The starting design was a nanobody of 126 residues that had no reliably placed position on its target, a PASTA domain-containing protein from Streptomyces (possibly a single domain of it). All structures and binding effects described here were computed, not measured.

Target sequence: MSDAEKNEPLPRMSKDKAESWAAHWAGSMARTAEAKLVAGDEKATFTDCLGKGGESADDGRFTLRYSVKAVLPKDRQADGIRAIKDELQKQGFEIQGYRSDPAVKPVNLVDARHPKDRQAVTAEDLDDTSILLVVRTPCLLPPDAEQQEF

Starting nanobody: EVQLQASGGGLVQAGGSLRLSCAASGRTFDINVMAWFRQAPGKEREFVTAIDWDGDSTSYTDSVKGRFTISRDNAKNTVYLEMNSLKPEDTAVYYCATVFGFPFDAERLPGRKYYWGQGTQVTVSS

Co-folded model of the target and the binder:
Amino acid sequence: MSDAEKNEPLPRMSKDKAESWAAHWAGSMARTAEAKLVAGDEKATFTDCLGKGGESADDGRFTLRYSVKAVLPKDRQADGIRAIKDELQKQGFEIQGYRSDPAVKPVNLVDARHPKDRQAVTAEDLDDTSILLVVRTPCLLPPDAEQQEF
Amino acid sequence: EVQLQASGGGLVQAGGSLRLSCAASGRTFDINVMAWFRQAPGKEREFVTAIDWDGDSTSYTDSVKGRFTISRDNAKNTVYLEMNSLKPEDTAVYYCATVFGFPFDAERLPGRKYYWGQGTQVTVSS
């Protein structure tokens, strides 16, 4: 996160809303891959948005990393992750990495970032029966916080 | 691309009720807000009500507060508009609309636009 980006007005969203959006997005990726989310497997981690030199602001800003497993048999994982990649490209994401290579683990992976929204997503093989879906939000400010400068 | 199918319109007497529905298909990947607008003959299209992607936040134009209720069923990507105590001035074509993408306030991400479905006619007779 550049210094200029840290001091721009941040988008506002509560932690509950951010998690709700990430869950919505993960569900969309699962549907695109024709995978079924594993209920109860959701993990949400909130961390500070740090400055270029590791500085923290005292205004409650955060990023969310949200992950969940989805059931998808091994023989369909390549097609499912390719379908996610194709849809992400249609939605304006930059594909940061894509692999479908039996010689490397994970065999199937897509990693993408939206240049304007700064949301990032990952989908990759987890095991012979499942894939892992990850959603990362940009830096967000709670709705009632006063934004501080670095 | 998104397909928004609105239905449930019709003719009803003043004081009556109608329930509209709008089903989204195709691009549902990043639906943010789903909304209802209406357009009476000779008037500009106006905002009626909206609901966010998880159903938690709703908003209503003043003239329908207390009479209209929006809800959604995320499993079906469908929103509903329950219209009660209908008045002749509610007569309009009702349009379902959506906004895509990460939910920022409009001031931070200008250029977001509504995508529109076909309208359904609501006629309230006196």

Residues are numbered sequentially along each chain, not by an antibody scheme. Every replacement was made in the nanobody, and each mutant was compared with the baseline, the best design up to that point.

## Phe100Gln

Phe100Gln, in CDR3, was predicted to be damaging. Neither this mutant nor the baseline docked convincingly, so contacts offered no explanation.

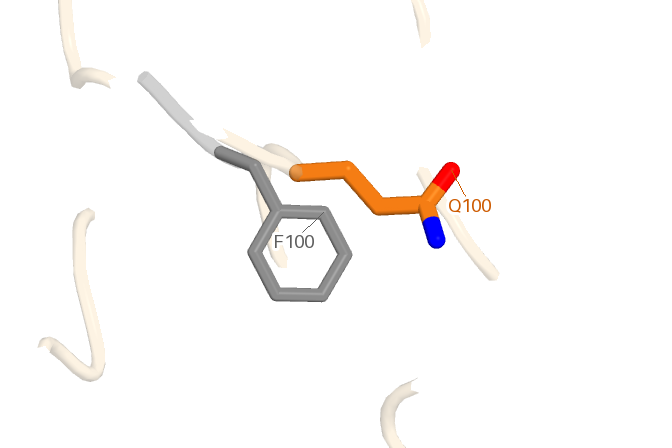
Phe100Gln, with the old binder overlaid on the new pose, the old side chain gray and the new one orange; target residues, blue in these close-ups, are too distant to appear. Dashes in these pictures mark polar contacts in a single prediction; a bond that most other predictions lack is treated as absent in the text.

## Asp54Lys/Gly101Lys/Pro103Leu

Adding two positive charges and removing a proline through Asp54Lys/Gly101Lys/Pro103Leu, in CDR2 and CDR3, was predicted to be damaging. The placement remained uncertain, and no single replacement could be blamed.

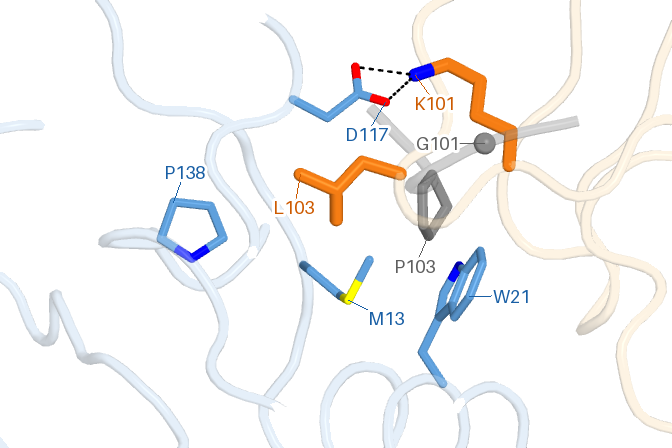
Pro103Leu and Gly101Lys with target Met13, Trp21, Asp117 and Pro138.

## Thr28Ser/Val33Thr/Gly101Gln

The mutant Thr28Ser/Val33Thr/Gly101Gln was predicted to be advantageous and became the baseline. A credible pose now emerged. In CDR1, the nanobody's Ser28 grazed target Ser28, Glu87 and Gln91, while Thr33 made no lasting contact; in CDR3, Gln101 brushed target Asp117. Such light contacts did not reveal which replacement mattered.

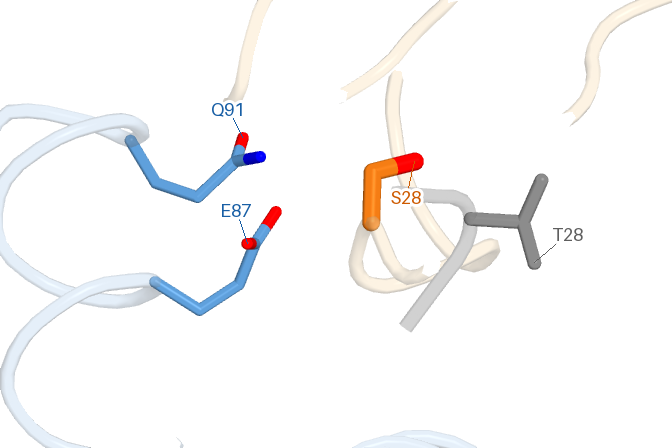
Thr28Ser with target Glu87 and Gln91, the old binder overlaid on the new pose.

## Arg27Gly/Phe100Ile/Tyr115Pro

Arg27Gly/Phe100Ile/Tyr115Pro was predicted to be damaging, and the pose became unreliable. Arg27 had only skimmed the target, but Phe100 had rested against its Trp21, Trp25, Phe93, His114, Asp117 and Gln119. Tyr115, also in CDR3, had lain against target Lys90 and hydrogen-bonded to its backbone, an arrangement proline was unlikely to reproduce. Any of the replacements could have contributed.

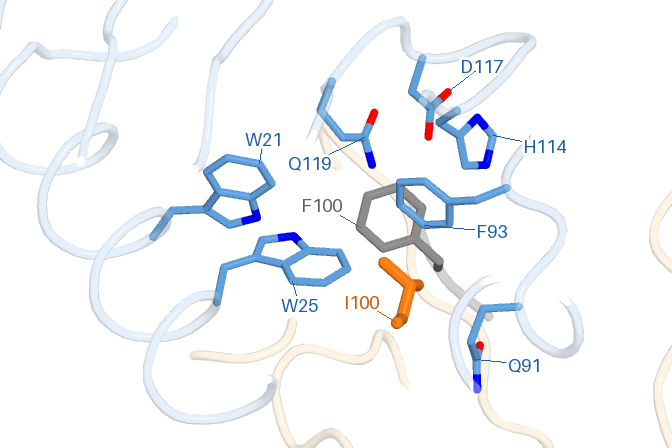
Phe100Ile among target Trp21, Trp25, Phe93 and His114.

## Phe100Gln on a different baseline

Made again, Phe100Gln was predicted to be advantageous and was carried forward. Phenylalanine's broad contact with the largely aromatic patch shrank to glutamine's packing against target Trp25, so added contact did not explain the gain. The same replacement had fared differently before the nanobody had a defined pose, showing that its value depended on the surrounding sequence.

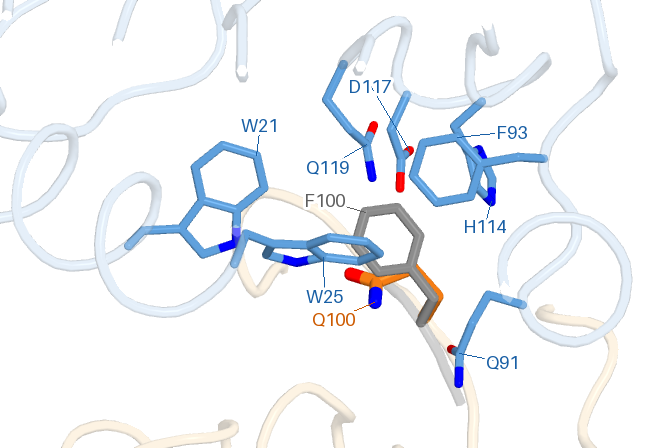
Phe100Gln beside target Trp21, Trp25, Gln91 and Phe93.

## Asp30Ser/Ile31Phe/Pro103Ala

For Asp30Ser/Ile31Phe/Pro103Ala, the predicted effect was severely damaging, with no dependable pose remaining. In CDR1, Asp30 had formed a salt bridge with target Arg31 and held target His24 through packing and a backbone hydrogen bond. Ile31 had sat against His24, Trp25 and Ser28 of the same helical surface, and Pro103 against target Pro11. Lost charge, extra bulk and a looser CDR3 were all plausible causes.

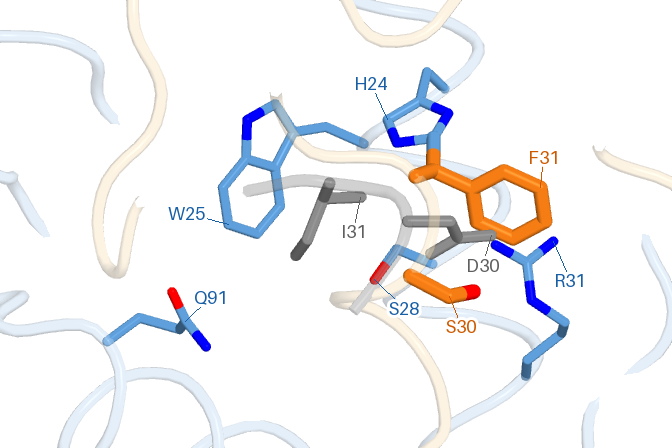
Ile31Phe and Asp30Ser with target His24, Trp25, Ser28 and Arg31.

## Arg27Ile

Arg27Ile, in CDR1, was predicted to be strongly advantageous and entered the baseline. Arginine had hydrogen-bonded to the backbone of target Arg31 and leaned on Thr32, whereas isoleucine settled against target Lys90 and Gln91. Its neighbours engaged too: Gly26 gained a backbone hydrogen bond to Lys90, and the nanobody's Ser28 gained one to target Glu87, along with packing. A compact, nonpolar side chain probably suited the hydrocarbon portions of Lys90 and Gln91, letting the loop lie along their helix.

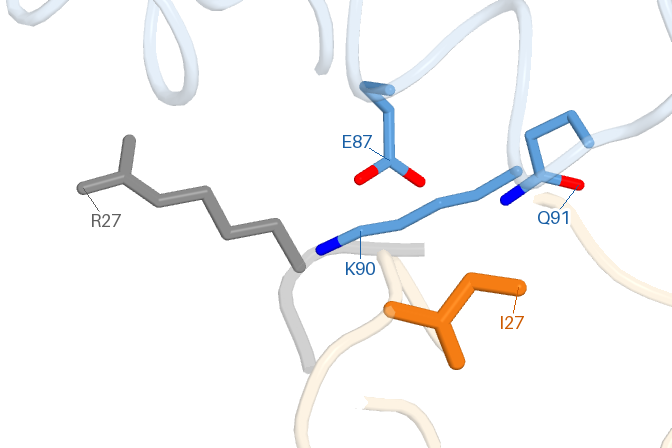
Arg27Ile with target Glu87, Lys90 and Gln91, the old binder overlaid on the new pose.

## Gly26Tyr/Asp56Glu/Pro103Trp

The combination Gly26Tyr/Asp56Glu/Pro103Trp was predicted to be highly damaging and left the docking unresolved. Previously, Gly26 had bonded through its backbone to target Lys90, Asp56 in CDR2 had paired with target Lys17, and Pro103 had touched target Pro11. Glutamate preserved the charge, so crowding by either aromatic ring seemed a likelier, though unproven, cause.

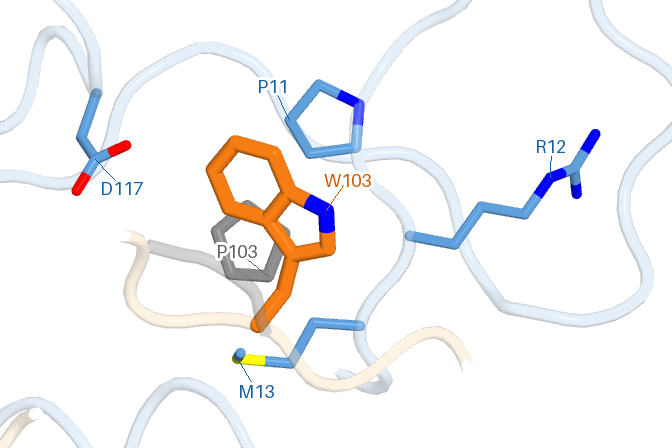
Pro103Trp with target Pro11, Arg12, Met13 and Asp117.

## Ile27Tyr/Ser28His/Tyr115Trp

Ile27Tyr/Ser28His/Tyr115Trp was predicted to be very damaging. Trp115 preserved tyrosine's interactions with target Lys90, but Tyr27 found no stable partner. His28 hydrogen-bonded to target Ser28 and Thr32 while giving up serine's bonds to Glu87 and Gln91. The backbone bonds of the nanobody's Gly26 and Asp30 also disappeared. The larger rings may have displaced CDR1, a loss that a new salt bridge from Asp52 to target Lys17 did not offset.

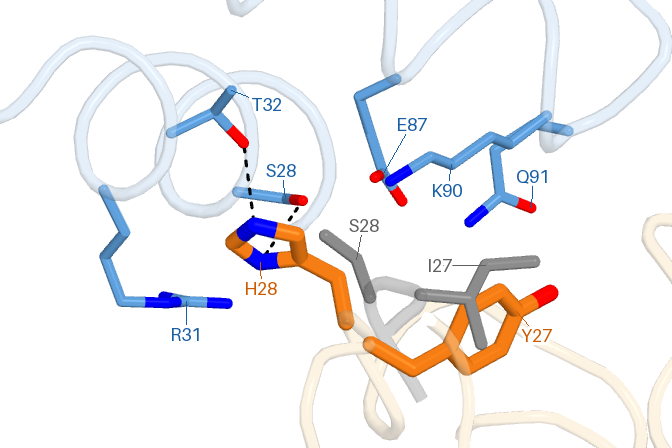
Ser28His and Ile27Tyr with target Ser28, Thr32, Glu87, Lys90 and Gln91.

## Ser28Ala

Ser28Ala was predicted to be tolerated, with essentially no change, and serine was retained. Alanine lost the side-chain hydrogen bond to target Glu87 but kept the packing there and the backbone bonds to Glu87 and Gln91. The main chain therefore appeared to matter more than the hydroxyl.

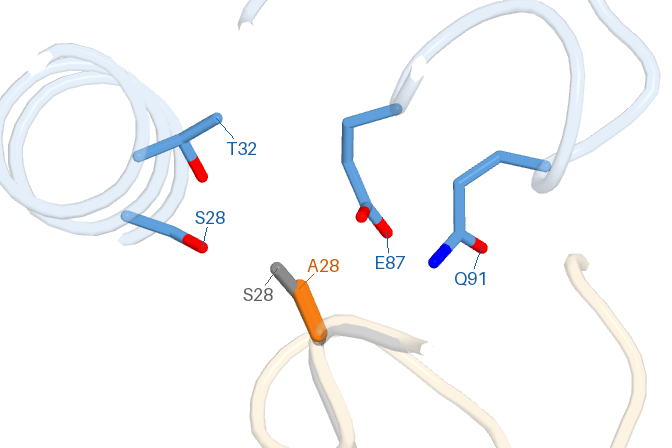
Ser28Ala with target Ser28, Thr32, Glu87 and Gln91.

## Gln100Phe

The reversion Gln100Phe was predicted to be damaging. Glutamine had by now been packing against target Trp25, Gln91 and His114 and hydrogen-bonding to Gln91. Phenylalanine reached target Trp21 and Phe93 as well, but could not make that bond. Elsewhere, the nanobody's Ile27 lost target Lys90, and its Ser28 lost the backbone bond to Gln91. The ring's wider contact seemed to come at the expense of CDR1's fit.

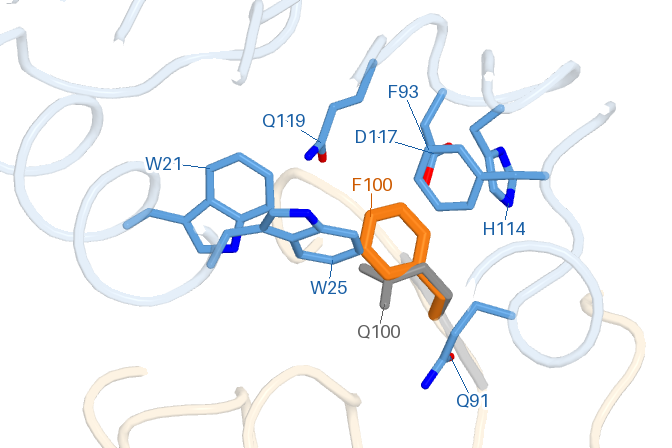
Gln100Phe among target Trp21, Trp25, Gln91, Phe93 and His114.

## Asp30Thr

Replacing an acid with a neutral residue, Asp30Thr was predicted to be damaging. Threonine kept the backbone bond to target His24 but no longer packed there, and the salt bridge with target Arg31 became an ordinary hydrogen bond. The nanobody's Ser28 also lost its bond to Gln91, and Asp56 its pairing with Lys17. The negative charge probably helped to hold the loop in place.

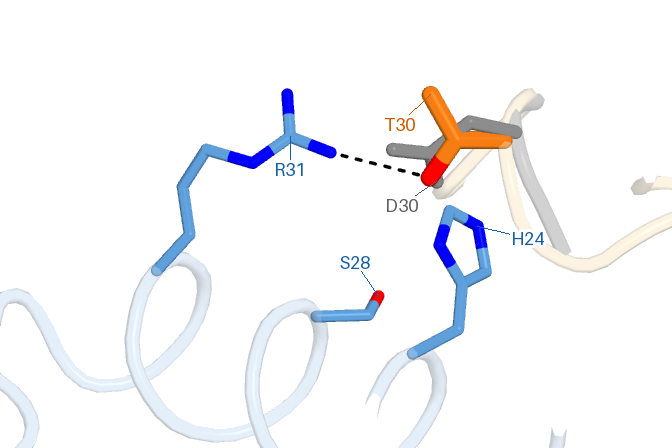
Asp30Thr with target His24, Ser28 and Arg31.

## Phe102Tyr/Arg108Tyr/Arg112Ile

Within CDR3, Phe102Tyr/Arg108Tyr/Arg112Ile was predicted to be severely damaging, and no clear pose survived. Phe102 had nestled among target Met13, Trp21, Gln119, Thr137, Pro138 and Leu140, with a backbone hydrogen bond to Asp117. Arg112 had formed a salt bridge with that aspartate, while Arg108 had no persistent contact. A hydroxyl in a mostly nonpolar site or the lost charge pair could each have been responsible.

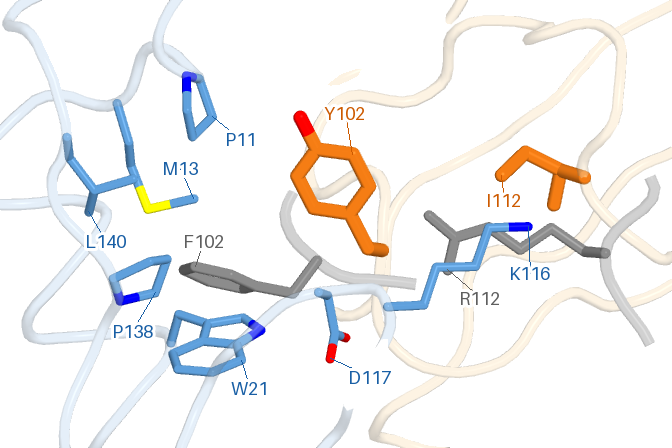
Phe102Tyr and Arg112Ile with target Met13, Trp21, Asp117, Pro138 and Leu140.

## Pro103Trp

On its own, Pro103Trp was predicted to be highly damaging. Proline's modest contact with target Pro11 gave way to an indeterminate pose, so this replacement could have sufficed to spoil the earlier mutant containing it. Since leucine and alanine here had also appeared only in damaging mutants, proline may have shaped the loop beside Phe102.

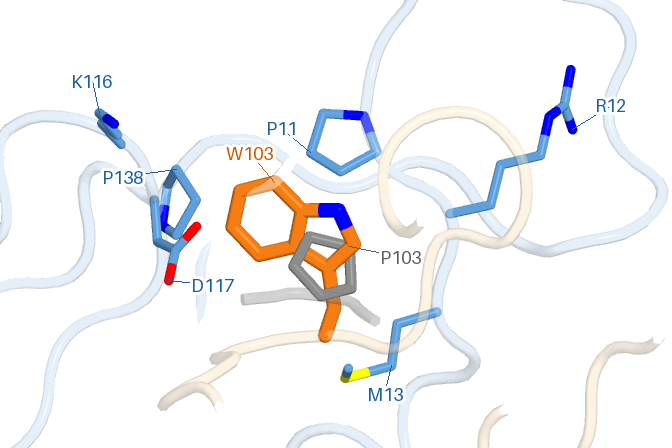
Pro103Trp with target Pro11, Met13, Asp117 and Pro138.

## Ser28Asn

Ser28Asn was predicted to be tolerated, leaving the baseline unchanged. Asparagine exchanged serine's side-chain bond to target Glu87 for bonds to target Ser28 and Thr32. Like alanine, and unlike histidine in the earlier combination, it preserved the backbone bonds to Glu87 and Gln91, again suggesting that these were what counted.

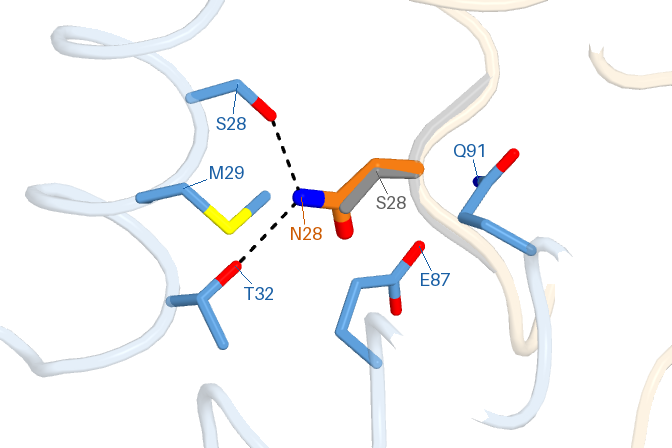
Ser28Asn with target Ser28, Thr32, Glu87 and Gln91.

## Ala106Pro/Pro110Lys/Tyr114Phe

The CDR3 mutant Ala106Pro/Pro110Lys/Tyr114Phe was predicted to be advantageous and was adopted. None of the original residues had consistently touched the target, and afterwards only Lys110 brushed it, at Lys116; meanwhile Gln100 lost its packing against target His114. The contacts did not account for the gain, which may have reflected loop conformation.

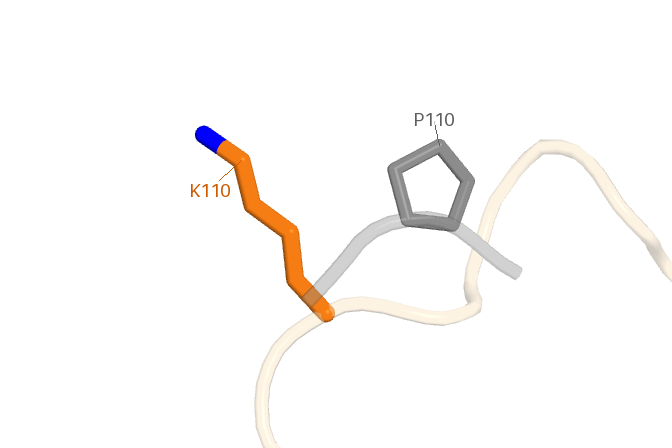
Pro110Lys, with no target residue near enough to be drawn.

## Asp30Gly

Asp30Gly was predicted to be severely damaging. Glycine only grazed target His24 and Ser28, forfeiting both the salt bridge with Arg31 and the backbone bond to His24. The nanobody's Phe29 came to rest on target Trp25, Ser28 and Met29, while Gly26 and Ile27 lost their hold on the Lys90 helix. Removing the side chain appeared to rearrange CDR1, at a greater cost than threonine had incurred.

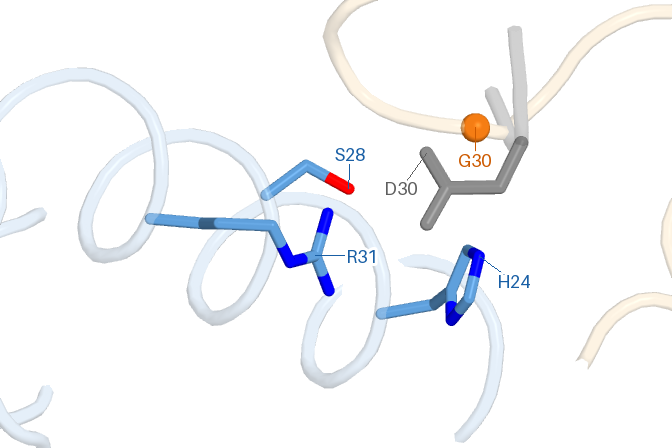
Asp30Gly with target His24, Ser28 and Arg31.

## The resulting design and the target's preferences

The best design carried Arg27Ile/Thr28Ser/Val33Thr/Phe100Gln/Gly101Gln/Ala106Pro/Pro110Lys/Tyr114Phe. It had a confidently modelled interface and was predicted to be far better than the start.

Final nanobody: EVQLQASGGGLVQAGGSLRLSCAASGISFDINTMAWFRQAPGKEREFVTAIDWDGDSTSYTDSVKGRFTISRDNAKNTVYLEMNSLKPEDTAVYYCATVQQFPFDPERLKGRKFYWGQGTQVTVSS

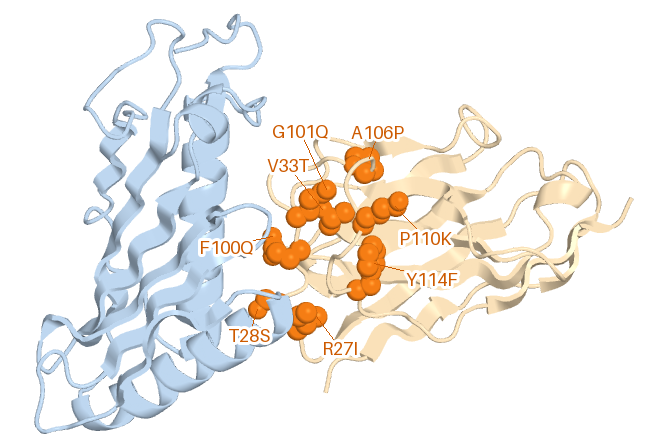
The whole final complex, with the target pale blue, the binder pale orange and side chains that differ from the start as orange spheres.

The predictions favored a CDR1 lying close against the target's helices. This meant a compact hydrophobic residue, isoleucine, at nanobody position 27 against target Lys90 and Gln91, and aspartate at 30 facing target Arg31 and His24. Backbone hydrogen bonds from positions 26 and 28 completed the fit, with serine, alanine or asparagine all acceptable at 28. In CDR3, the predictions favored proline at 103 and, once the pose was established, glutamine over phenylalanine at 100, where it could hydrogen-bond to target Gln91.

Other modelled contacts were not tested singly. Phe102 occupied the largely nonpolar site around target Met13, Trp21 and Leu140, and Trp53 lay against target Ser20, Trp21 and His24. Ile31 and Asn32 met target Gln91, and Tyr115 met Lys90. Charges were matched by Asp54 opposite target Lys17 and Arg112 opposite target Asp117.

The predictions disfavored removing the acid at position 30, placing tryptophan at 103 and, on the evidence of combined replacements only, introducing bulky rings at 26 to 28 or 31. Overall, they favored side chains that preserved CDR1's backbone hydrogen bonds over those that merely touched more of the target.